# Side-chain substitutions in a minibinder against a cyanobacterial DUF4351 protein

Target, a DUF4351 domain-containing protein from Cyanophyceae (possibly one domain of it): MREDIMKESVIYQDIKSQGKAEGKAEGKQEGEANLIKILLNSRFGQIEPDLTEIINQLSVEQLESLGTLLLNFESESDLRDWLTQQD

Starting binder, 91 residues: MSRLEKKREEQKAWLRLLRKIFKALKKMVSNPEALDSIRNGLDAIDAIPEDPSEETVERRSAIIKKVISAMEEVMAEVQKERAEKKAKASS

Co-folded model of the target and the binder:
């Protein structure tokens, strides 16, 4: 659900707790994955949990490719096909 | 990393990706005026000082949310146009 994805984003949540204090590369990937999930939820509604797990593991380069390609998907099935090809 | 620094890092990641998606959308929209809200939001973010105060971070976050909403609307319009073209081609 979109609300669950928004809970993971510090931009959408006013959380005073500090997350893991880590390097820019790790935060960059996490941030891009969160935005991708928000946009996919906007297009297709609730995304299956197995797909969100895959998205959480994608590289920054893969997330950015997905961001530019998601407009070409007509369904969650197209997303699943693309994600499984990244294996 | 402090709360403000974490927000700044997510803002940087989101803005980088939003700009890439914006470039892709420019190739897909029929009416370039559809991009005005996205462009204006991104420009407004660029005008905010880079100092890491709570005020500038929160202002930037508020505009980012508006950019995302505007982007969602443009994406929906692109998909609607594609669906209409496919239905027309099938009839």
């Amino acid at each position: 659900m979109r609300e669950d994805i928004m809970k993971e984003s510090v931009i959408y949540q006013d959380i005073k707790s500090q997350g893991k204090a880590e390097g820019k590369a790790e935060g960059k990937q996490e941030g891009e994955a969160n935005l991708i999930k928000i946009l996919l939820n906007s297009r297709f509604g609730q995304i299956e949990p197995d797909l969100t797990e895959i998205i959480n593991q994608l590289s920054v380069e893969q997330l950015e490719s997905l961001g530019t390609l998601l407009l070409n998907f007509e369904s969650e099935s197209d997303l699943r096909d693309w994600l499984t090809q990244q294996d | 990393m402090s709360r403000l620094e974490k927000k700044r890092e997510e803002q940087k990641a989101w803005l980088r990706l939003l700009r890439k998606i914006f470039k892709a959308l420019k190739k897909m929209v029929s009416n370039p005026e559809a991009l005005d809200s996205i462009r204006n939001g991104l420009d407004a973010i660029d005008a905010i000082p880079e100092d890491p105060s709570e005020e500038t971070v929160e202002r930037r976050s508020a505009i980012i949310k508006k950019v995302i909403s505007a982007m969602e609307e443009v994406m929906a319009e692109v998909q609607k146009e594609r669906a209409e073209k496919k239905a027309k081609a099938s009839s």

The site is mostly helical, with target Leu35, Ile36, Leu39 and Leu71 offering hydrophobic surface and Lys28, Arg43 and Glu64 supplying charge. The starting binder meets it with helices 1 and 3, and also reaches the target's N-terminal stretch, Ser9 to Tyr12. Every structure and outcome here is computed, and no binding was measured.

Each variant is built on the best design so far, the baseline, and compared with it. Substitutions always refer to the binder.

## p.Glu10Ile

The binder is altered by p.Glu10Ile, and its predicted grip on the target loosens. Glu10 hydrogen-bonds to target Ser9, Asn34 and the backbone of Val10 and Ile11. Isoleucine's side chain cannot make those bonds and only grazes target Gly27, which probably costs this pose an anchor. The baseline stays.

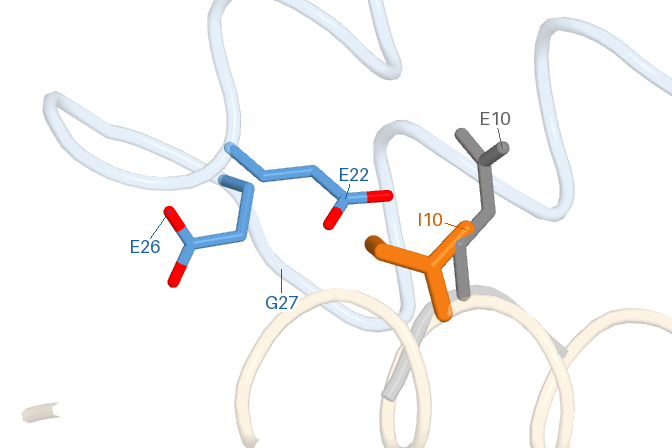
p.Glu10Ile with the old binder overlaid on the new pose, showing the old side chain in gray, the new in orange, and target Glu22, Glu26 and Gly27 in blue. Here and below, any dashes link polar atoms that lie close in one sampled model; a bond that most other predictions lack is treated as absent in the text.

## p.Arg16His

As a variant of the baseline, p.Arg16His is predicted to be a stronger binder. Arg16 forms a salt bridge with target Glu64, but also brings its positive charge close to target Lys28. Histidine, largely neutral, still rests against Lys28 and hydrogen-bonds to Glu64, so it plausibly removes repulsion while keeping a polar link. Binder Lys6 also gains a salt bridge to target Glu26. His16 is carried forward.

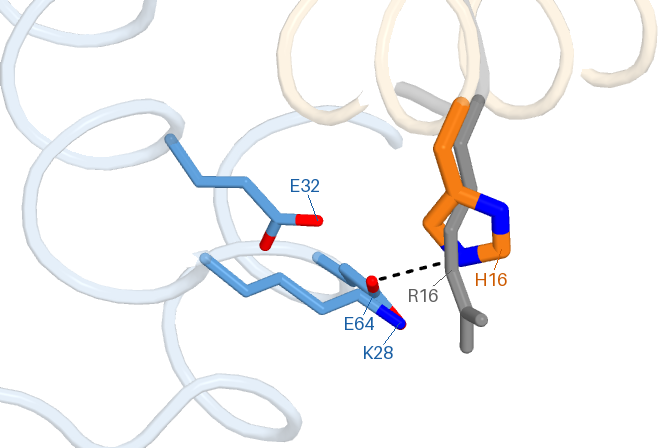
p.Arg16His beside target Lys28, Glu32 and Glu64.

## p.Glu9Ala, p.Trp14Thr and p.Met28Gln

Versus the baseline, this trio is predicted to bind about equally well. Trp14 spans target Ser9, Ile11, Tyr12, Gly31, Asn34, Leu35 and Ile38, whereas threonine keeps only Leu35. Ala9 brushes target Lys24, and Gln28 takes over methionine's contact with target Leu71. The pose shifts, bringing binder Met1 onto target Gly23 and Lys24, and such new contacts may offset the lost ring. Nothing is kept.

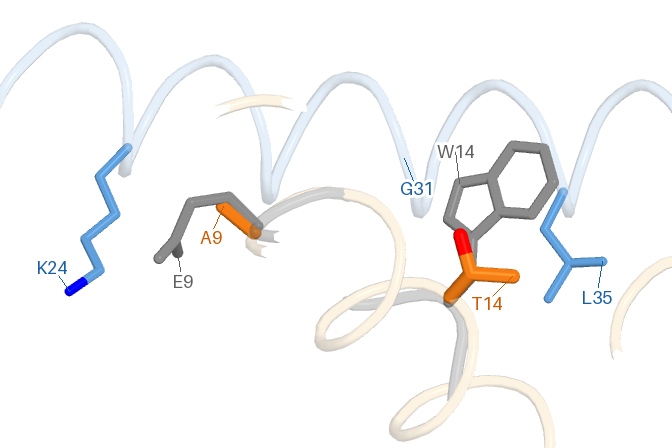
p.Trp14Thr and p.Glu9Ala near target Lys24, Gly31 and Leu35, with the old binder overlaid on the new pose.

## p.Lys7Asp, p.Ser61Pro and p.Gln79Val

These substitutions loosen the modelled grip. Lys7 lies against target Val10, Ile11 and Ile15, Ser61 skims Ile11, and Gln79 contacts target Arg43 and hydrogen-bonds to the Leu71 backbone. None of the replacements holds a steady contact, and the pose moves. Proline may also disturb helix 3, so there are several possible causes. The baseline stands.

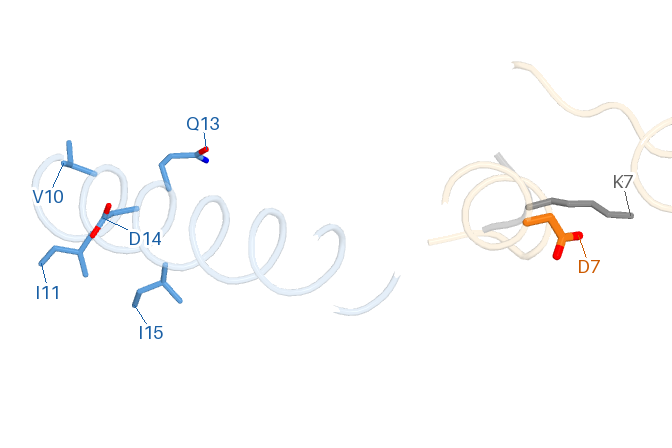
p.Lys7Asp with target Val10, Ile11, Gln13, Asp14 and Ile15.

## p.Lys7Met, p.Trp14Tyr and p.Lys20Asn

This combination is expected to be a weaker binder. Met7 retains target Val10 and Ile15 but loses lysine's bond to the Gln13 backbone. Tyr14 hydrogen-bonds to target Ser9 yet covers less than tryptophan, and the shorter Asn20 hardly reaches target Glu64. The losses may add up, though none is isolated. All are dropped.

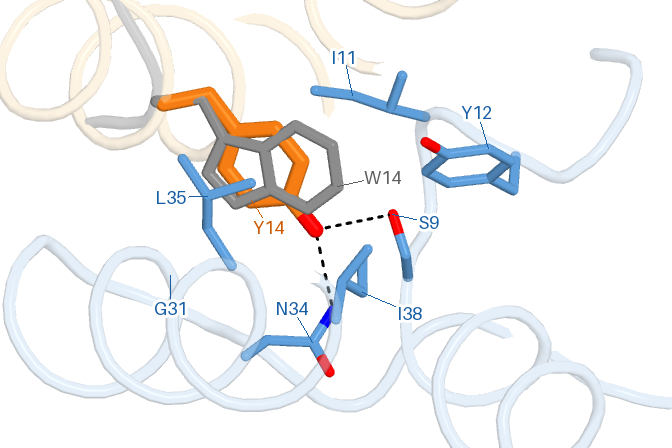
p.Trp14Tyr among target Ser9, Ile11, Tyr12, Gly31, Leu35 and Ile38.

## p.Glu10Gln, p.Ala13Gly and p.Lys85Arg

Against the baseline, this variant binds far worse in the prediction. The pose shifts, and Gln10 sits at target Gly27 and Glu30, away from the Ser9 to Ile11 stretch that glutamate held. Gly13 lacks alanine's methyl packing against target Lys28 and Gly31, while position 85 has no steady contact either way. These differences do not clearly explain so large a drop. The baseline remains.

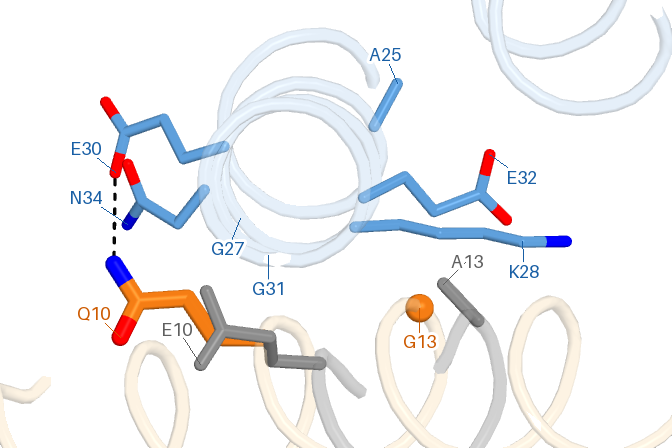
p.Glu10Gln and p.Ala13Gly near target Gly27, Lys28, Glu30, Gly31 and Glu32.

## p.Lys6Arg, p.Leu17Tyr and p.Lys20Asp

With these changes, the predicted grip loosens sharply. No reliable pose emerges, so only the old contacts offer clues. Lys6 pairs with target Glu26, Leu17 nestles among target Glu32, Leu35, Ile36 and Glu64, and Lys20 lies against Glu64. Tyrosine could crowd leucine's space, and aspartate could repel Glu64. The variant is discarded.

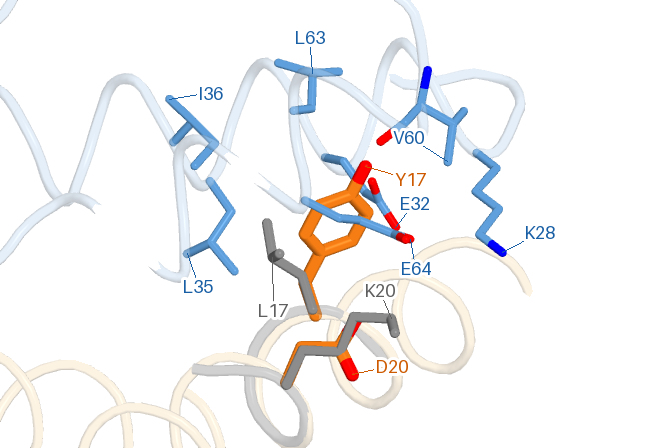
p.Leu17Tyr and p.Lys20Asp overlaid on the earlier design's pose, near target Glu32, Leu35, Ile36 and Glu64.

## p.Ala13Gly, p.Trp14Thr and p.Lys80Arg

This set makes a stronger predicted binder than the baseline. Thr14 gives up most of tryptophan's reach but keeps target Leu35 and a hydrogen bond to the Gly31 backbone. Gly13 only skims target Lys28, Gly31 and Glu32, and position 80 has no steady contact before or after. The pose shifts: binder Lys7 leaves the target's N-terminal stretch, while binder Met1 and Glu9 settle against target Lys24.

Small side chains at 13 and 14 may together let helix 1 seat better against the glycine-rich target helix. Each appeared earlier in a variant that brought no gain, so neither gets individual credit. All three substitutions enter the baseline.

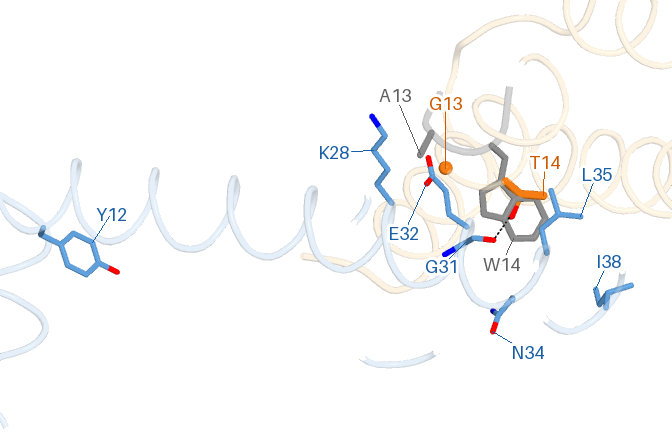
p.Trp14Thr and p.Ala13Gly with target Lys28, Gly31, Glu32, Leu35 and Ile38.

## p.Glu10Asn, p.Gly13Arg and p.His16Trp

Versus the new baseline, this variant is predicted to bind far worse. Asn10 leaves target Gly27 and just brushes Glu30 and Gly31. Arg13 reaches target Gln29 and Glu32, and Trp16 leans on target Glu64 without histidine's hydrogen bond. Binder Met1 and Glu9 lose target Lys24, suggesting that added bulk displaces helix 1. None is retained.

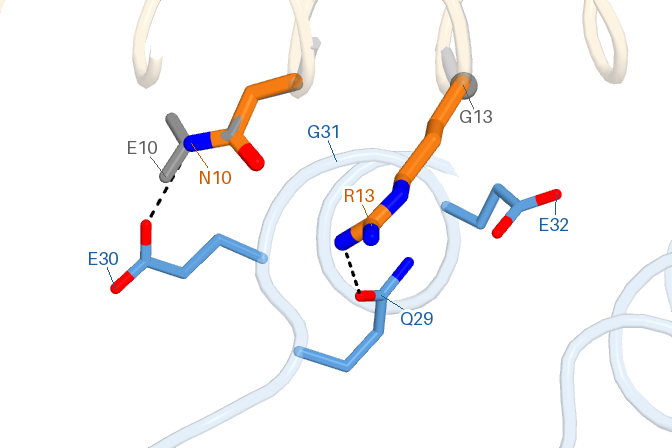
p.Glu10Asn and p.Gly13Arg beside target Gln29 to Glu32, with the old binder overlaid on the new pose.

## p.Glu9Ala, p.Met28Gln and p.Glu72Ile

These substitutions leave the modelled grip about as it was. Ala9 still meets target Lys24 and Gly27, so glutamate's charge seems dispensable. Gln28 has a lighter hold on target Leu71 than methionine, and Ile72 rests on target Ser42 as glutamate did. The baseline is unchanged.

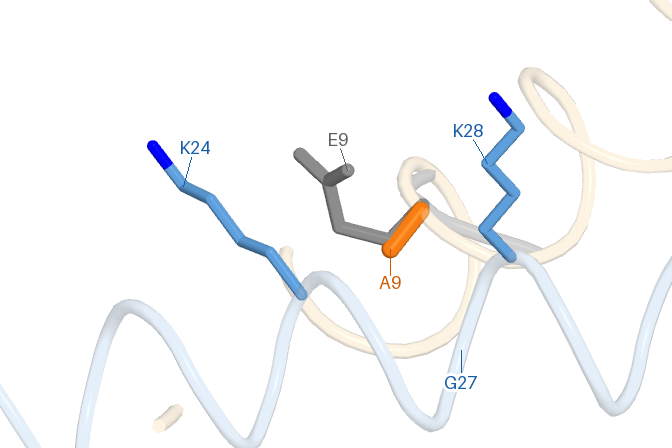
p.Glu9Ala facing target Lys24, Gly27 and Lys28.

## p.Met1Thr, p.Glu72Thr and p.Lys86Tyr

This variant is expected to be about as effective a binder as the baseline. Thr1 lets go of target Gly23 and Lys24, Tyr86 loses lysine's faint contact with target Glu74, and Thr72 keeps target Ser42. The contacts near the binder's ends therefore seem to contribute little. Nothing carries forward.

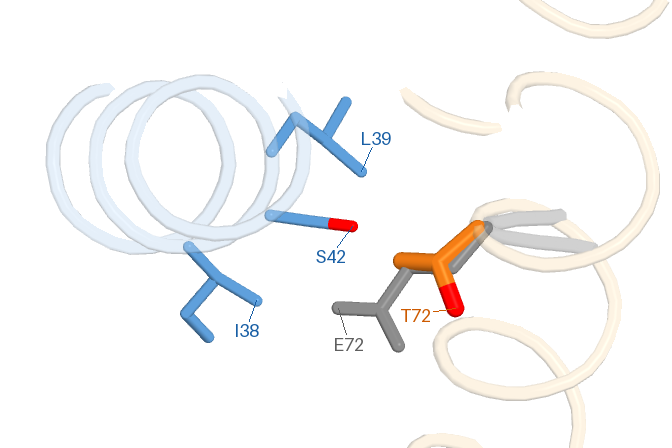
p.Glu72Thr near target Ile38, Leu39 and Ser42.

## p.Glu72Ile

On its own, p.Glu72Ile binds about as well as the baseline in the model. Both side chains lie against target Ser42. Despite the hydrophobic residues nearby on the target, isoleucine picks up no further contact, which may be why it adds nothing. Glu72 stays.

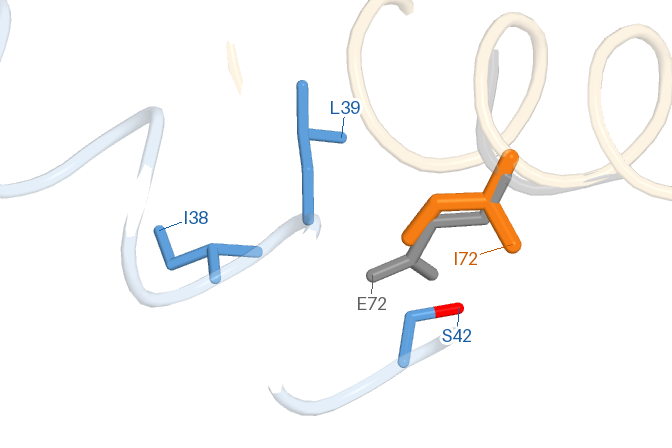
p.Glu72Ile alongside target Ile38, Leu39 and Ser42.

## p.Met1Gln, p.Glu10Tyr and p.Ile21Val

The predicted grip is essentially unchanged by this trio. Gln1 loses methionine's contacts, while Tyr10 trades target Gly27 for Glu30, Gly31 and a hydrogen bond to Asn34. Val21 keeps target Gly67 and adds Leu39 and Leu71. The added contacts bring no net gain, and the baseline holds.

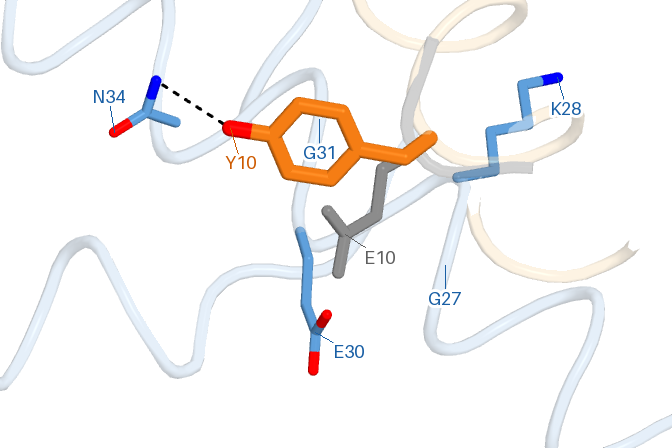
p.Glu10Tyr with target Gly27, Lys28, Glu30, Gly31 and Asn34.

## p.Glu10Gln

As a single change, p.Glu10Gln gives a binder of about equal predicted strength. Glutamine keeps target Gly27 and replaces a like-charge approach to target Glu30 with a hydrogen bond. That looks favorable, and the contacts do not explain why it brings no gain. Unlike the baselines that carried Trp14, this one does not use Glu10 to hold target Ser9 to Ile11, which may explain its tolerance. Glu10 remains.

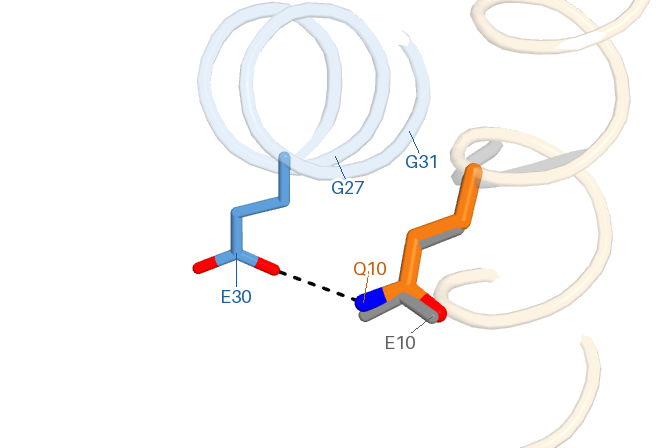
p.Glu10Gln next to target Gly27, Glu30 and Gly31.

## p.Glu9Ala, p.Ile21Val and p.Glu72Ile

Compared with the baseline, this combination is predicted to bind about equally well. Ala9 keeps target Gly27 but loses Lys24, Val21 stays on target Gly67, and Ile72 stays on target Ser42. Valine's extra contacts from the earlier variant do not recur, so they seem to depend on context. The set is not adopted.

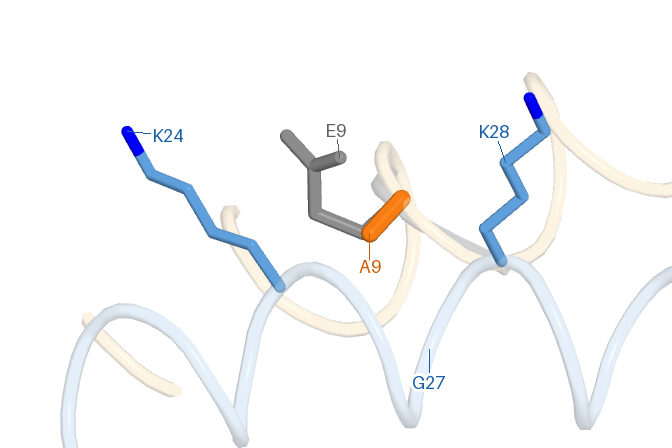
p.Glu9Ala with target Lys24, Gly27 and Lys28.

## p.Glu9Asn, p.Leu18Met and p.Lys20Gln

These changes keep the computed grip roughly where it was. Each replacement inherits its predecessor's partners on the target: Lys24 and Gly27 for Asn9, Leu35 for Met18, and Glu64 for Gln20. Methionine preserves hydrophobic character, and glutamine suggests that position 20 need not be positive. The baseline stays.

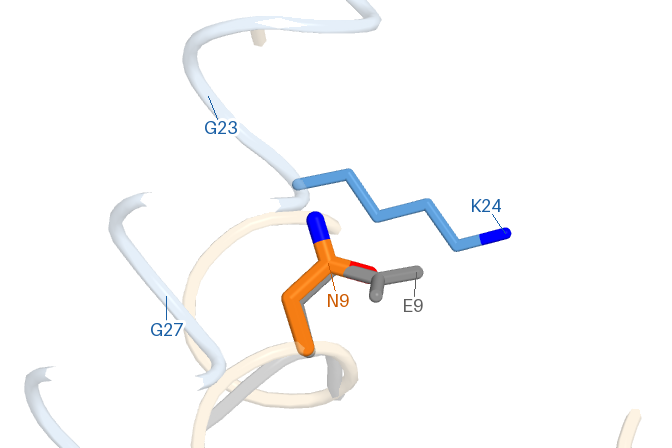
p.Glu9Asn beside target Gly23, Lys24 and Gly27.

## p.Lys6Arg

By itself, p.Lys6Arg is an about equally effective binder in the prediction. Lysine only grazes target Glu30, whereas arginine forms a salt bridge with it, perhaps too exposed to add much. This points toward p.Leu17Tyr or p.Lys20Asp as the cause of the earlier loss of pose, although the baseline differed then. Lys6 is kept.

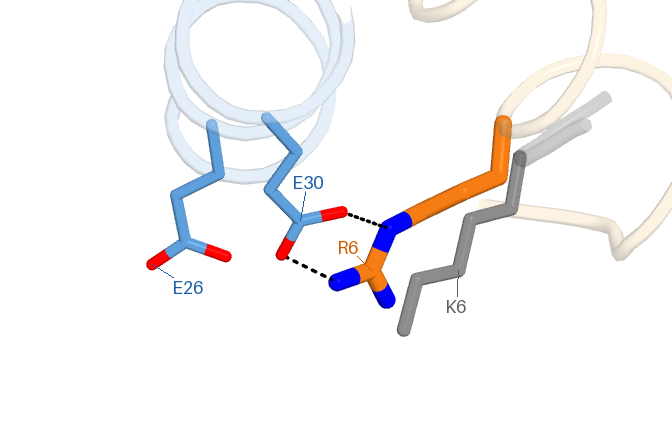
p.Lys6Arg near target Glu26 and Glu30.

## The resulting design

The best design overall carries p.Ala13Gly, p.Trp14Thr, p.Arg16His and p.Lys80Arg. It is predicted to bind far better than the start, with a confidently modelled interface.

Final binder: MSRLEKKREEQKGTLHLLRKIFKALKKMVSNPEALDSIRNGLDAIDAIPEDPSEETVERRSAIIKKVISAMEEVMAEVQRERAEKKAKASS

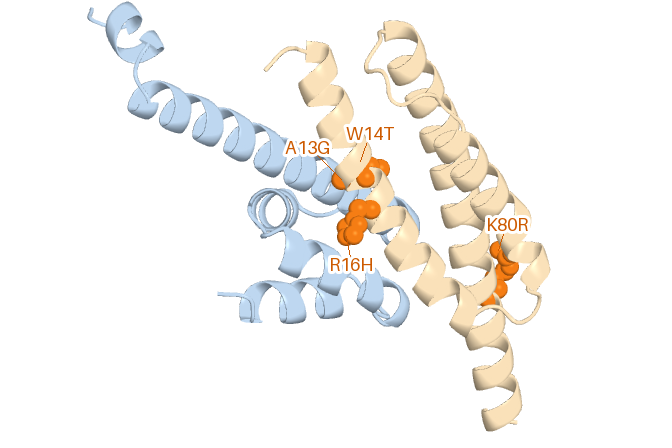
The whole final complex, with the target in pale blue, the binder in pale orange and side chains that differ from the start as orange spheres.

## What this target wants from a binder

The predictions favor a hydrophobic core spread over two helices. Binder Leu17, Leu18 and Ile68 cover target Leu35, Ile21 sits at target Gly67, and Leu25, Met28 and Met75 meet target Leu71. Binder Gln79 and Arg82 add hydrogen bonds to the Leu71 backbone, and Gln79 also bonds to target Arg43. Several of these positions were never varied, so their importance is inferred from structure alone.

On helix 1, the models prefer small residues together at 13 and 14, facing target Gly31, and a largely neutral hydrogen-bonding residue at 16, between target Lys28 and Glu64. Position 16 offers the only gain traced to a single substitution. In the final pose, binder positions 1, 6, 9 and 72 are tolerant, position 10 accepts glutamine or tyrosine, and modest swaps pass at 18, 20, 21 and 28.

Be wary of bulky residues at 13, 16 or 17, aspartate or asparagine at 20, proline in helix 3 and loss of the polar side chain at 79. Each occurs in a variant with weaker predicted binding, though always alongside other substitutions.